Side-chain choices in a nanobody designed against a Desulfurella DUF374 domain-containing protein

Target sequence: MIPFVFYVFLRFYRLFLRIKIAQEYPIKSINTPIIYAFWHESILFLPFVYLGNNLNILISTHKDGKLASDVIRYFKMGTIGGSVNRNPKKAFLEMIRLIKTQGCDIGITPDGPKGPRRKAKLGVLELAYLSGYPIVPIAFEPSNAWRLNSWDKFVVPKPLSTLTFIYKEPIYVKSKEEITEKVIELENKLNNA

Starting nanobody sequence: EVQVVESGGGLVQPGGSLRLSCAASGFSLGADDMVMGWYRQAPGNQHERVAIIIPGDLTDYPDSVKGRFTISRDNAKNTGYLQMNSLKSEDTAVYYCAATEIGRFKKDYWGQGTQVTVSS

Predicted complex (target, then binder):
């Protein structure tokens, strides 16, 4: 009941927003699975801008993670960790299995689930290195929004505002030595710098 | 002591085959969080990953060796392998085995390398 009601609410609320999708890189030119990265603050309307057809999103195993998982299924997307357990190693292994064997894209909030806000954890870069597939950062620019008093300053766009999602150039991680440099690149792209 | 030791290198003619071995000690190659890979380095070049095996026996190879090289492991012997077929002169390099635990990417265990030379 609650996940479906929230899903319907999001679709209704969507009618009062202008959502723009910009691509700084032509995403369809990437013929492999993609690891999409986006800040935790930006996720409320992110499902509306996914350009592919097979996405699994890493989600917390908390009660709120179950709600998020159920809502995401209404968007015809899968989840990792929301229905099994919160063991980080097992969630990471499932992401590798999905991207390597099922040909699916993976979605991750690199600063989640506990922050700090806008500080990328290394797991997304580790996934890119082990899988060999690119990270595509999605930057986020709300024109007018409320921000919740939370660790991530979660964005609730105001009605009649514009949300711009920007697909950035892909990041490849070819060696472990690159990870420190690439995490900075990822943060800059996610911050639209 | 945690270590990996490569063996099985040598001289082989083009079109030939070799099987490299990677004996692990001090940890289990079959652990559900252990990644093992084979890397090579020719003189004057950076090292290149030529095979990786991850938990669930998922494997990956670059196009340069795909279809010719096969990575595997035997958990009972705690040993990884690289089967190299249809060898070319371009495959000449020092081959290294490396192992690391998922989520502990700061530290991996590299062998000393084994020389593979493909020459007519």
């Amino acid at each position: 009941m609650i996940p479906f009601v929230f899903y319907v609410f999001l679709r209704f609320y969507r009618l009062f927003l202008r959502i723009k999708i910009a691509q700084e890189y032509p995403i369809k030119s990437i013929n492999t699975p993609i690891i999409y990265a986006f800040w935790h603050e930006s996720i409320l309307f992110l499902p509306f801008v996914y350009l592919g057809n097979n996405l699994n999103i890493l989600i917390s195993t908390h009660k709120d993670g179950k709600l998020a998982s159920d809502v995401i299924r209404y968007f015809k997307m899968g989840t990792i960790g929301g229905s099994v357990n919160r063991n980080p190693k097992k969630a990471f292994l499932e992401m590798i299995r999905l991207i390597k064997t099922q040909g699916c894209d993976i979605g991750i909030t690199p600063d989640g689930p506990k922050g700090p806000r806008r500080k990328a954890k290394l797991g997304v870069l580790e996934l890119a290195y082990l899988s060999g597939y690119p990270i595509v950062p999605i930057a986020f620019e709300p024109s007018n929004a409320w921000r919740l008093n939370s660790w991530d300053k979660f964005v609730v766009p105001k009605p009649l505002s514009t949300l711009t999602f920007i697909y950035k150039e892909p990041i490849y991680v070819k060696s472990k030595e690159e990870i420190t440099e690439k995490v900075i690149e990822l943060e800059n792209k996610l911050n639209n710098a | 002591e945690v270590q990996v030791v490569e063996s099985g290198g040598g001289l082989v003619q083009p079109g030939g085959s070799l099987r490299l071995s990677c004996a692990a000690s001090g940890f289990s190659l079959g652990a559900d969080d252990m990644v093992m890979g084979w890397y090579r380095q020719a003189p004057g070049n950076q090292h290149e990953r030529v095979a990786i095996i991850i938990p669930g026996d998922l494997t990956d190879y670059p196009d340069s060796v795909k279809g010719r090289f096969t990575i595997s492991r035997d958990n009972a012997k705690n040993t990884g392998y690289l089967q190299m077929n249809s060898l070319k002169s371009e495959d000449t390099a020092v081959y290294y085995c490396a192992a690391t635990e998922i989520g502990r990417f700061k530290k991996d265990y590299w062998g000393q390398g084994t020389q593979v030379t493909v020459s007519s």

The site lay on target helices, where hydrophobic F92, L93, I96 and L130 sat among charged K89, K100, E126 and K176. The binder met it with all three CDR loops, while framework residues Y39 and R49 hydrogen-bonded to target Y129. Residues are numbered sequentially along each chain, not by an antibody scheme. All structures and outcomes were computed rather than measured.

Trial 1 changed A to G at position 31 in CDR1, and F to L at position 105 and D to E at position 108 in CDR3. Binder A31 had no steady contact, F105 lay against target E126, Y129, L130, K176 and I179, and D108 formed a salt bridge with target K176. Once these mutations were introduced, predicted binding was about the same, so the starting design remained the running best. E108 kept the salt bridge, but L105 lost steady contact. The contacts did not explain why this cost so little.

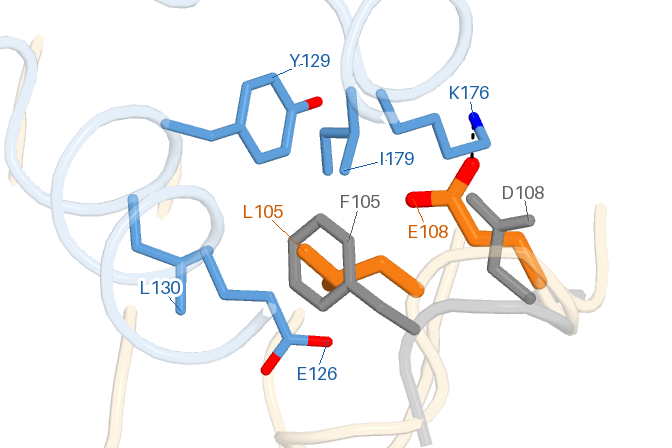
F to L at position 105 and D to E at position 108, with old side chains gray, new ones orange, and target E126, Y129, L130, K176 and I179 blue. Here and below, any dashes link polar atoms that lie close in one sampled model; the text counts only contacts that most of the models share.

Trial 2 changed T to W at position 100 in CDR3, where threonine only grazed target K176. With tryptophan, the design ranked far higher in predicted binding and became the running best. Binder W100 packed against target Y129 and K176 and hydrogen-bonded to E126. The indole probably filled space beyond threonine's reach while offering its NH to the carboxylate.

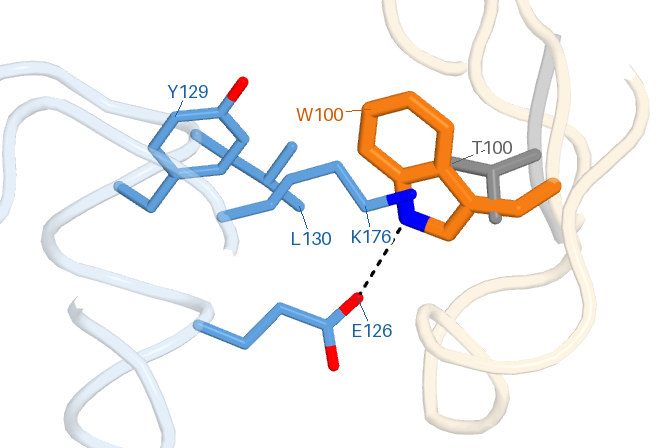
T to W at position 100, beside target E126, Y129, L130 and K176.

Trial 3 changed G to L at position 103 in CDR3, where glycine made a backbone hydrogen bond to target E126. Of the two designs, the better predicted binder was the variant, which was carried forward. Leucine kept that bond and reached target P88, K89 and F92, probably burying nonpolar surface that glycine had left uncovered.

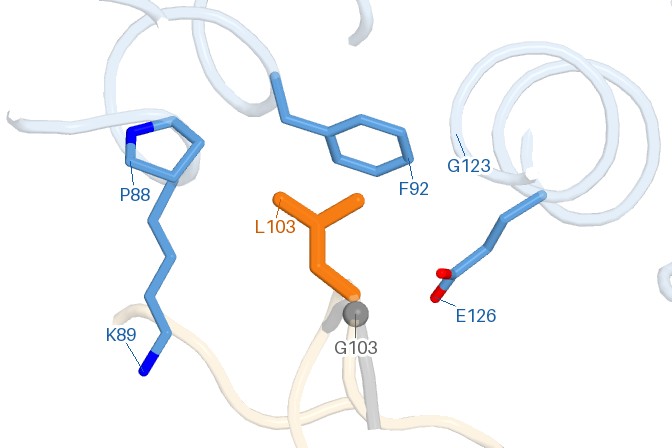
G to L at position 103, beside target P88, K89, F92 and E126.

Trial 4 changed L to R at position 58 in CDR2, where leucine rested on target K100 and T101. The variant was predicted to bind far more weakly than the running best and was dropped. It could not be placed reliably on the target. Repulsion between arginine and target R97 and K100 was a plausible cause.

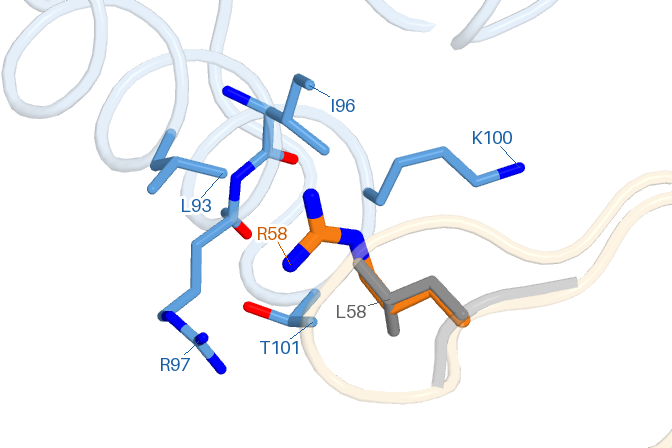
L to R at position 58, laid onto the earlier design's pose near target I96, R97, K100 and T101.

Trial 5 changed I to K at position 102 in CDR3, where isoleucine packed against target K89, F92 and L93. Once lysine was introduced, predicted binding became far weaker, and isoleucine was retained. No dependable binding arrangement emerged, probably because a positive charge suited neither the hydrophobic patch nor the neighbouring target lysine.

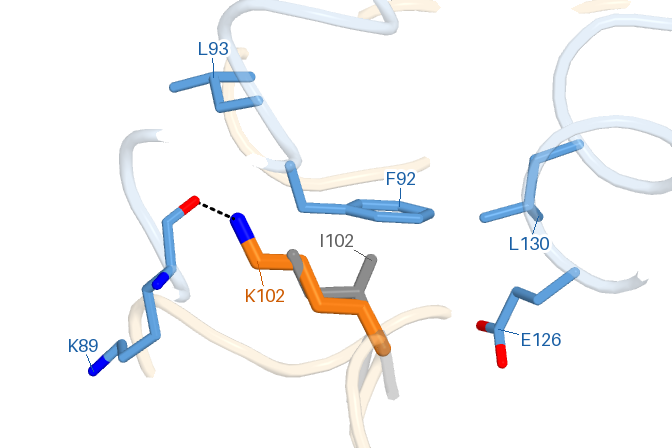
I to K at position 102, beside target K89, F92 and L93.

Trial 6 changed L to Y at position 103, where leucine touched target P88, K89 and F92. With tyrosine, predicted binding ranked far below that of the running best, so leucine stayed. Tyrosine kept those contacts, reached target G123 and hydrogen-bonded to the backbone of P88. However, binder L58 left target K100 and T101, and binder I102 left target K89. The larger ring may have gained local contacts by disturbing the fit elsewhere.

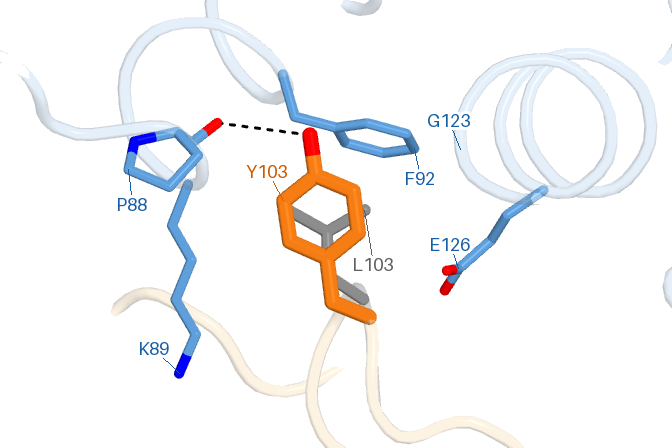
L to Y at position 103, beside target P88, K89, F92 and G123.

Trial 7 changed L to V at position 58, shortening the side chain that met target K100 and T101. Neither design was clearly the better predicted binder, and the running best stood. Valine touched only target K100, suggesting that a smaller uncharged side chain could do without the T101 contact.

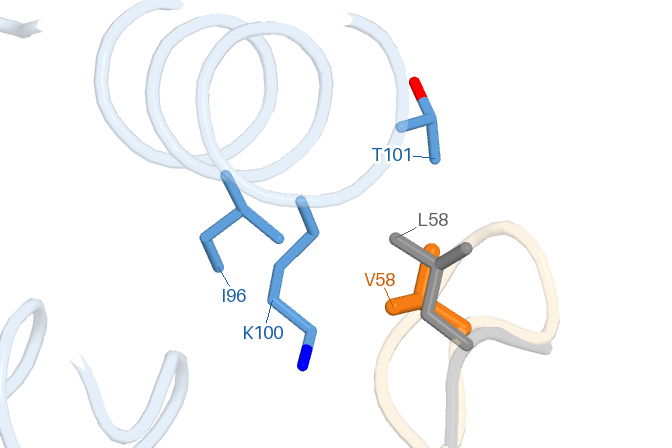
L to V at position 58, beside target I96, K100 and T101.

Trial 8 changed D to T at position 33 in CDR1, and L to F at position 58 and D to G at position 60 in CDR2. The aspartates had formed salt bridges with target K89 and K100 respectively, while leucine lay on target K100 and T101. The variant was predicted to bind more strongly and became the running best. Binder F58 spanned target I96, K100 and T101, T33 brushed target K89 and L93, and G60 made no lasting contact. Broader aromatic packing may have outweighed the lost salt bridges, although no mutation's share was isolated.

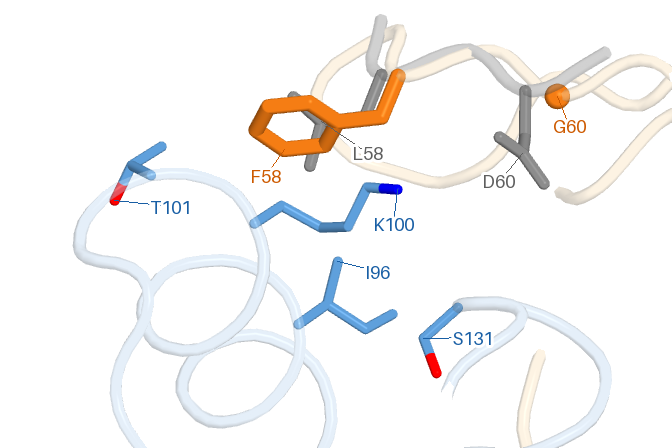
L to F at position 58 and D to G at position 60, beside target I96, K100, T101 and S131.

Trial 9 changed D to I at position 32 in CDR1, where aspartate scarcely reached target L93. Once isoleucine was introduced, modelled binding was essentially unchanged, and the mutation was not kept. Isoleucine did pack against target L93, but the contact was perhaps too peripheral to matter.

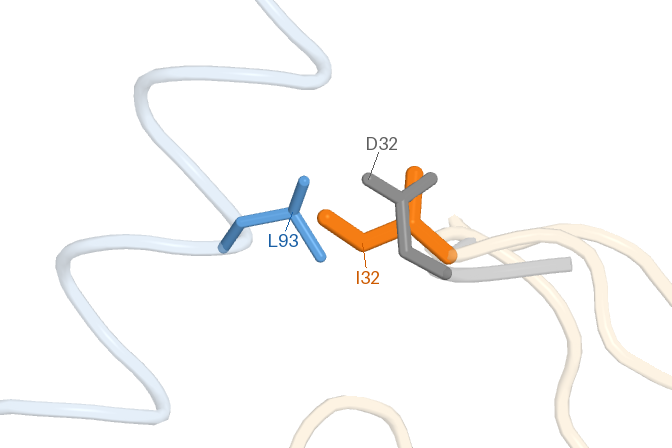
D to I at position 32, beside target L93.

Trial 10 changed D to V at position 32, E to D at position 101 and I to F at position 102. Binder D32 grazed target L93, E101 in CDR3 formed a salt bridge with target K89, and I102 lay against target K89, F92 and L93. With these mutations, the design ranked far below the running best in predicted binding and was discarded. V32 made only glancing contact and F102 kept isoleucine's partners, but D101 lost the salt bridge, and binder L103 left target P88 and F92. The shorter acid, the bulkier ring or both could have been responsible.

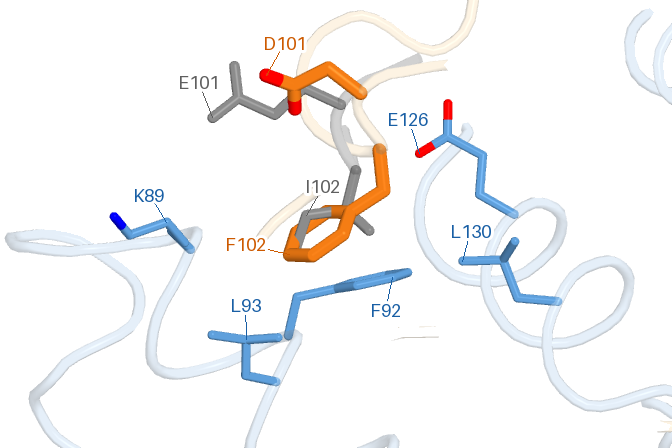
I to F at position 102 and E to D at position 101, beside target K89, F92 and L93.

Trial 11 changed D to M at position 32, again replacing the light touch on target L93. Neither design emerged as the better predicted binder, so aspartate remained. Methionine also merely skimmed that leucine, consistent with a position at the rim of the interface.

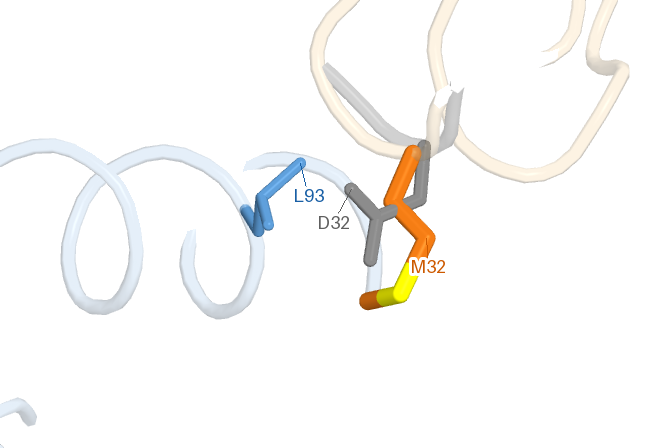
D to M at position 32, beside target L93.

Trial 12 changed only E to D at position 101, where glutamate both packed against target K89 and paired with its charge. The variant was predicted to bind far more weakly, and glutamate was retained. Aspartate made no steady contact, and binder W100 lost its hydrogen bond to target E126. A new salt bridge from binder D32 to target K89 did not compensate. Glutamate's extra methylene probably supplied the reach that held CDR3 in place, and its removal could by itself have accounted for trial 10.

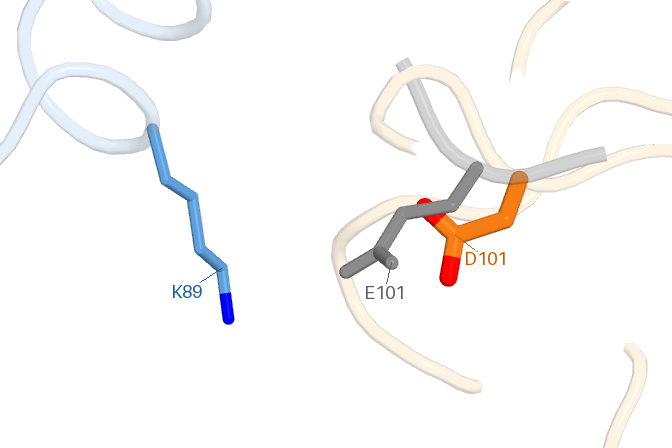
E to D at position 101, beside target K89.

Trial 13 changed F to D at position 58, R to N at position 104 and F to L at position 105. Binder F58 covered target I96, K100 and T101, R104 in CDR3 sat near the like charge of target K89, and F105 touched target L122, E126, K176, I179 and T180. Once these mutations were introduced, predicted binding became weaker, and none was kept. D58 formed a salt bridge with target K100 but lost I96 and T101, N104 brushed target E126, and L105 lost target L122 and T180. Reduced packing probably outweighed the better charge pairing, though the individual effects were not separated.

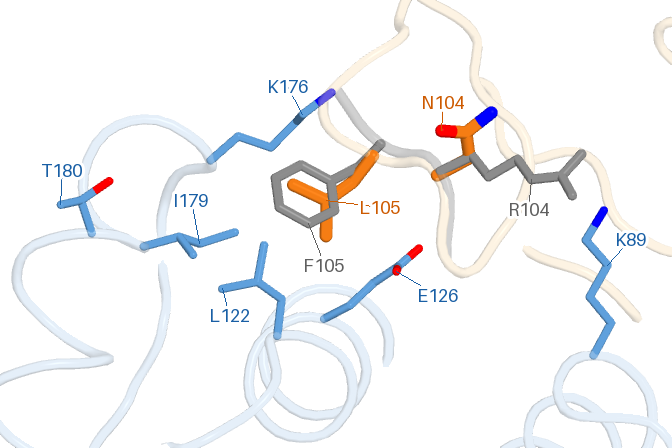
F to L at position 105 and R to N at position 104, beside target K89, L122, E126, K176, I179 and T180.

Trial 14 changed D to S at position 32, where aspartate just reached target L93. With serine, predicted binding ranked alongside that of the running best, which stayed in place. Serine's contact was equally faint, again suggesting that little depended on this side chain.

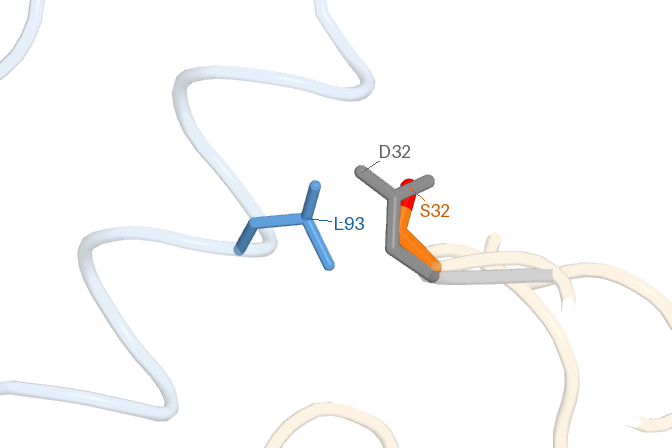
D to S at position 32, beside target L93.

Trial 15 changed I to T at position 102, where isoleucine met target K89, F92 and L93. Of the two designs, the better predicted binder by far was the running best, which was retained. Threonine touched target F92 and E126 but lost K89 and L93, and binder F105 lost its backbone hydrogen bond to target K176. As with lysine, a polar side chain probably matched this hydrophobic patch poorly.

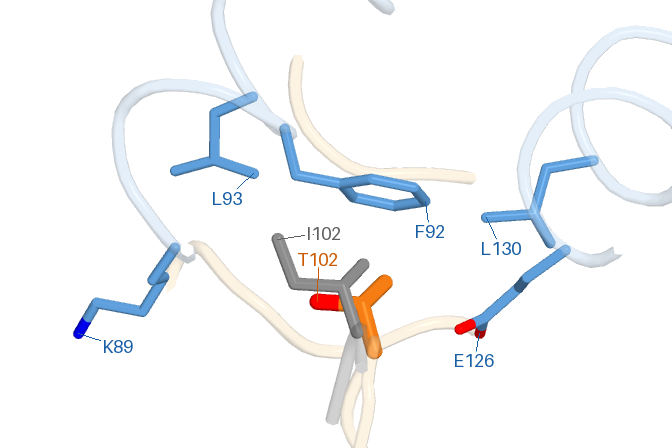
I to T at position 102, beside target K89, F92, L93 and E126.

The best design overall came from trial 8 and carried T33, F58, G60, W100 and L103. Its interface was modelled with confidence, and it was predicted to bind far better than the starting design.

Final nanobody sequence: EVQVVESGGGLVQPGGSLRLSCAASGFSLGADTMVMGWYRQAPGNQHERVAIIIPGDFTGYPDSVKGRFTISRDNAKNTGYLQMNSLKSEDTAVYYCAAWEILRFKKDYWGQGTQVTVSS

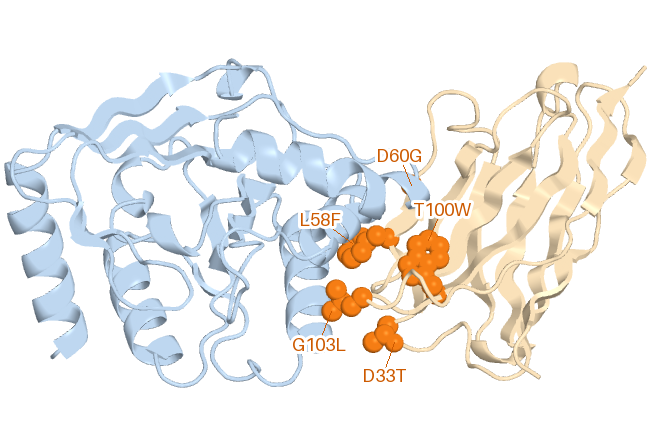
The final complex, with the target pale blue, the binder pale orange and side chains that differ from the start shown as orange spheres.

For this target, the predictions favored an interface carried by the binder's CDR3: tryptophan at 100 against target E126, Y129 and K176, glutamate at 101 to reach target K89, and the aliphatic pair I102 and L103 around target F92. They also favored a hydrophobic residue at binder position 58, with phenylalanine in the best combination. Binder F105 packed broadly, though its own contribution was never isolated, and position 32 tolerated varied side chains. The choices to avoid, by these predictions, were arginine at 58, a shortened acid at 101, a polar or charged residue at 102, and the bulk of tyrosine at 103.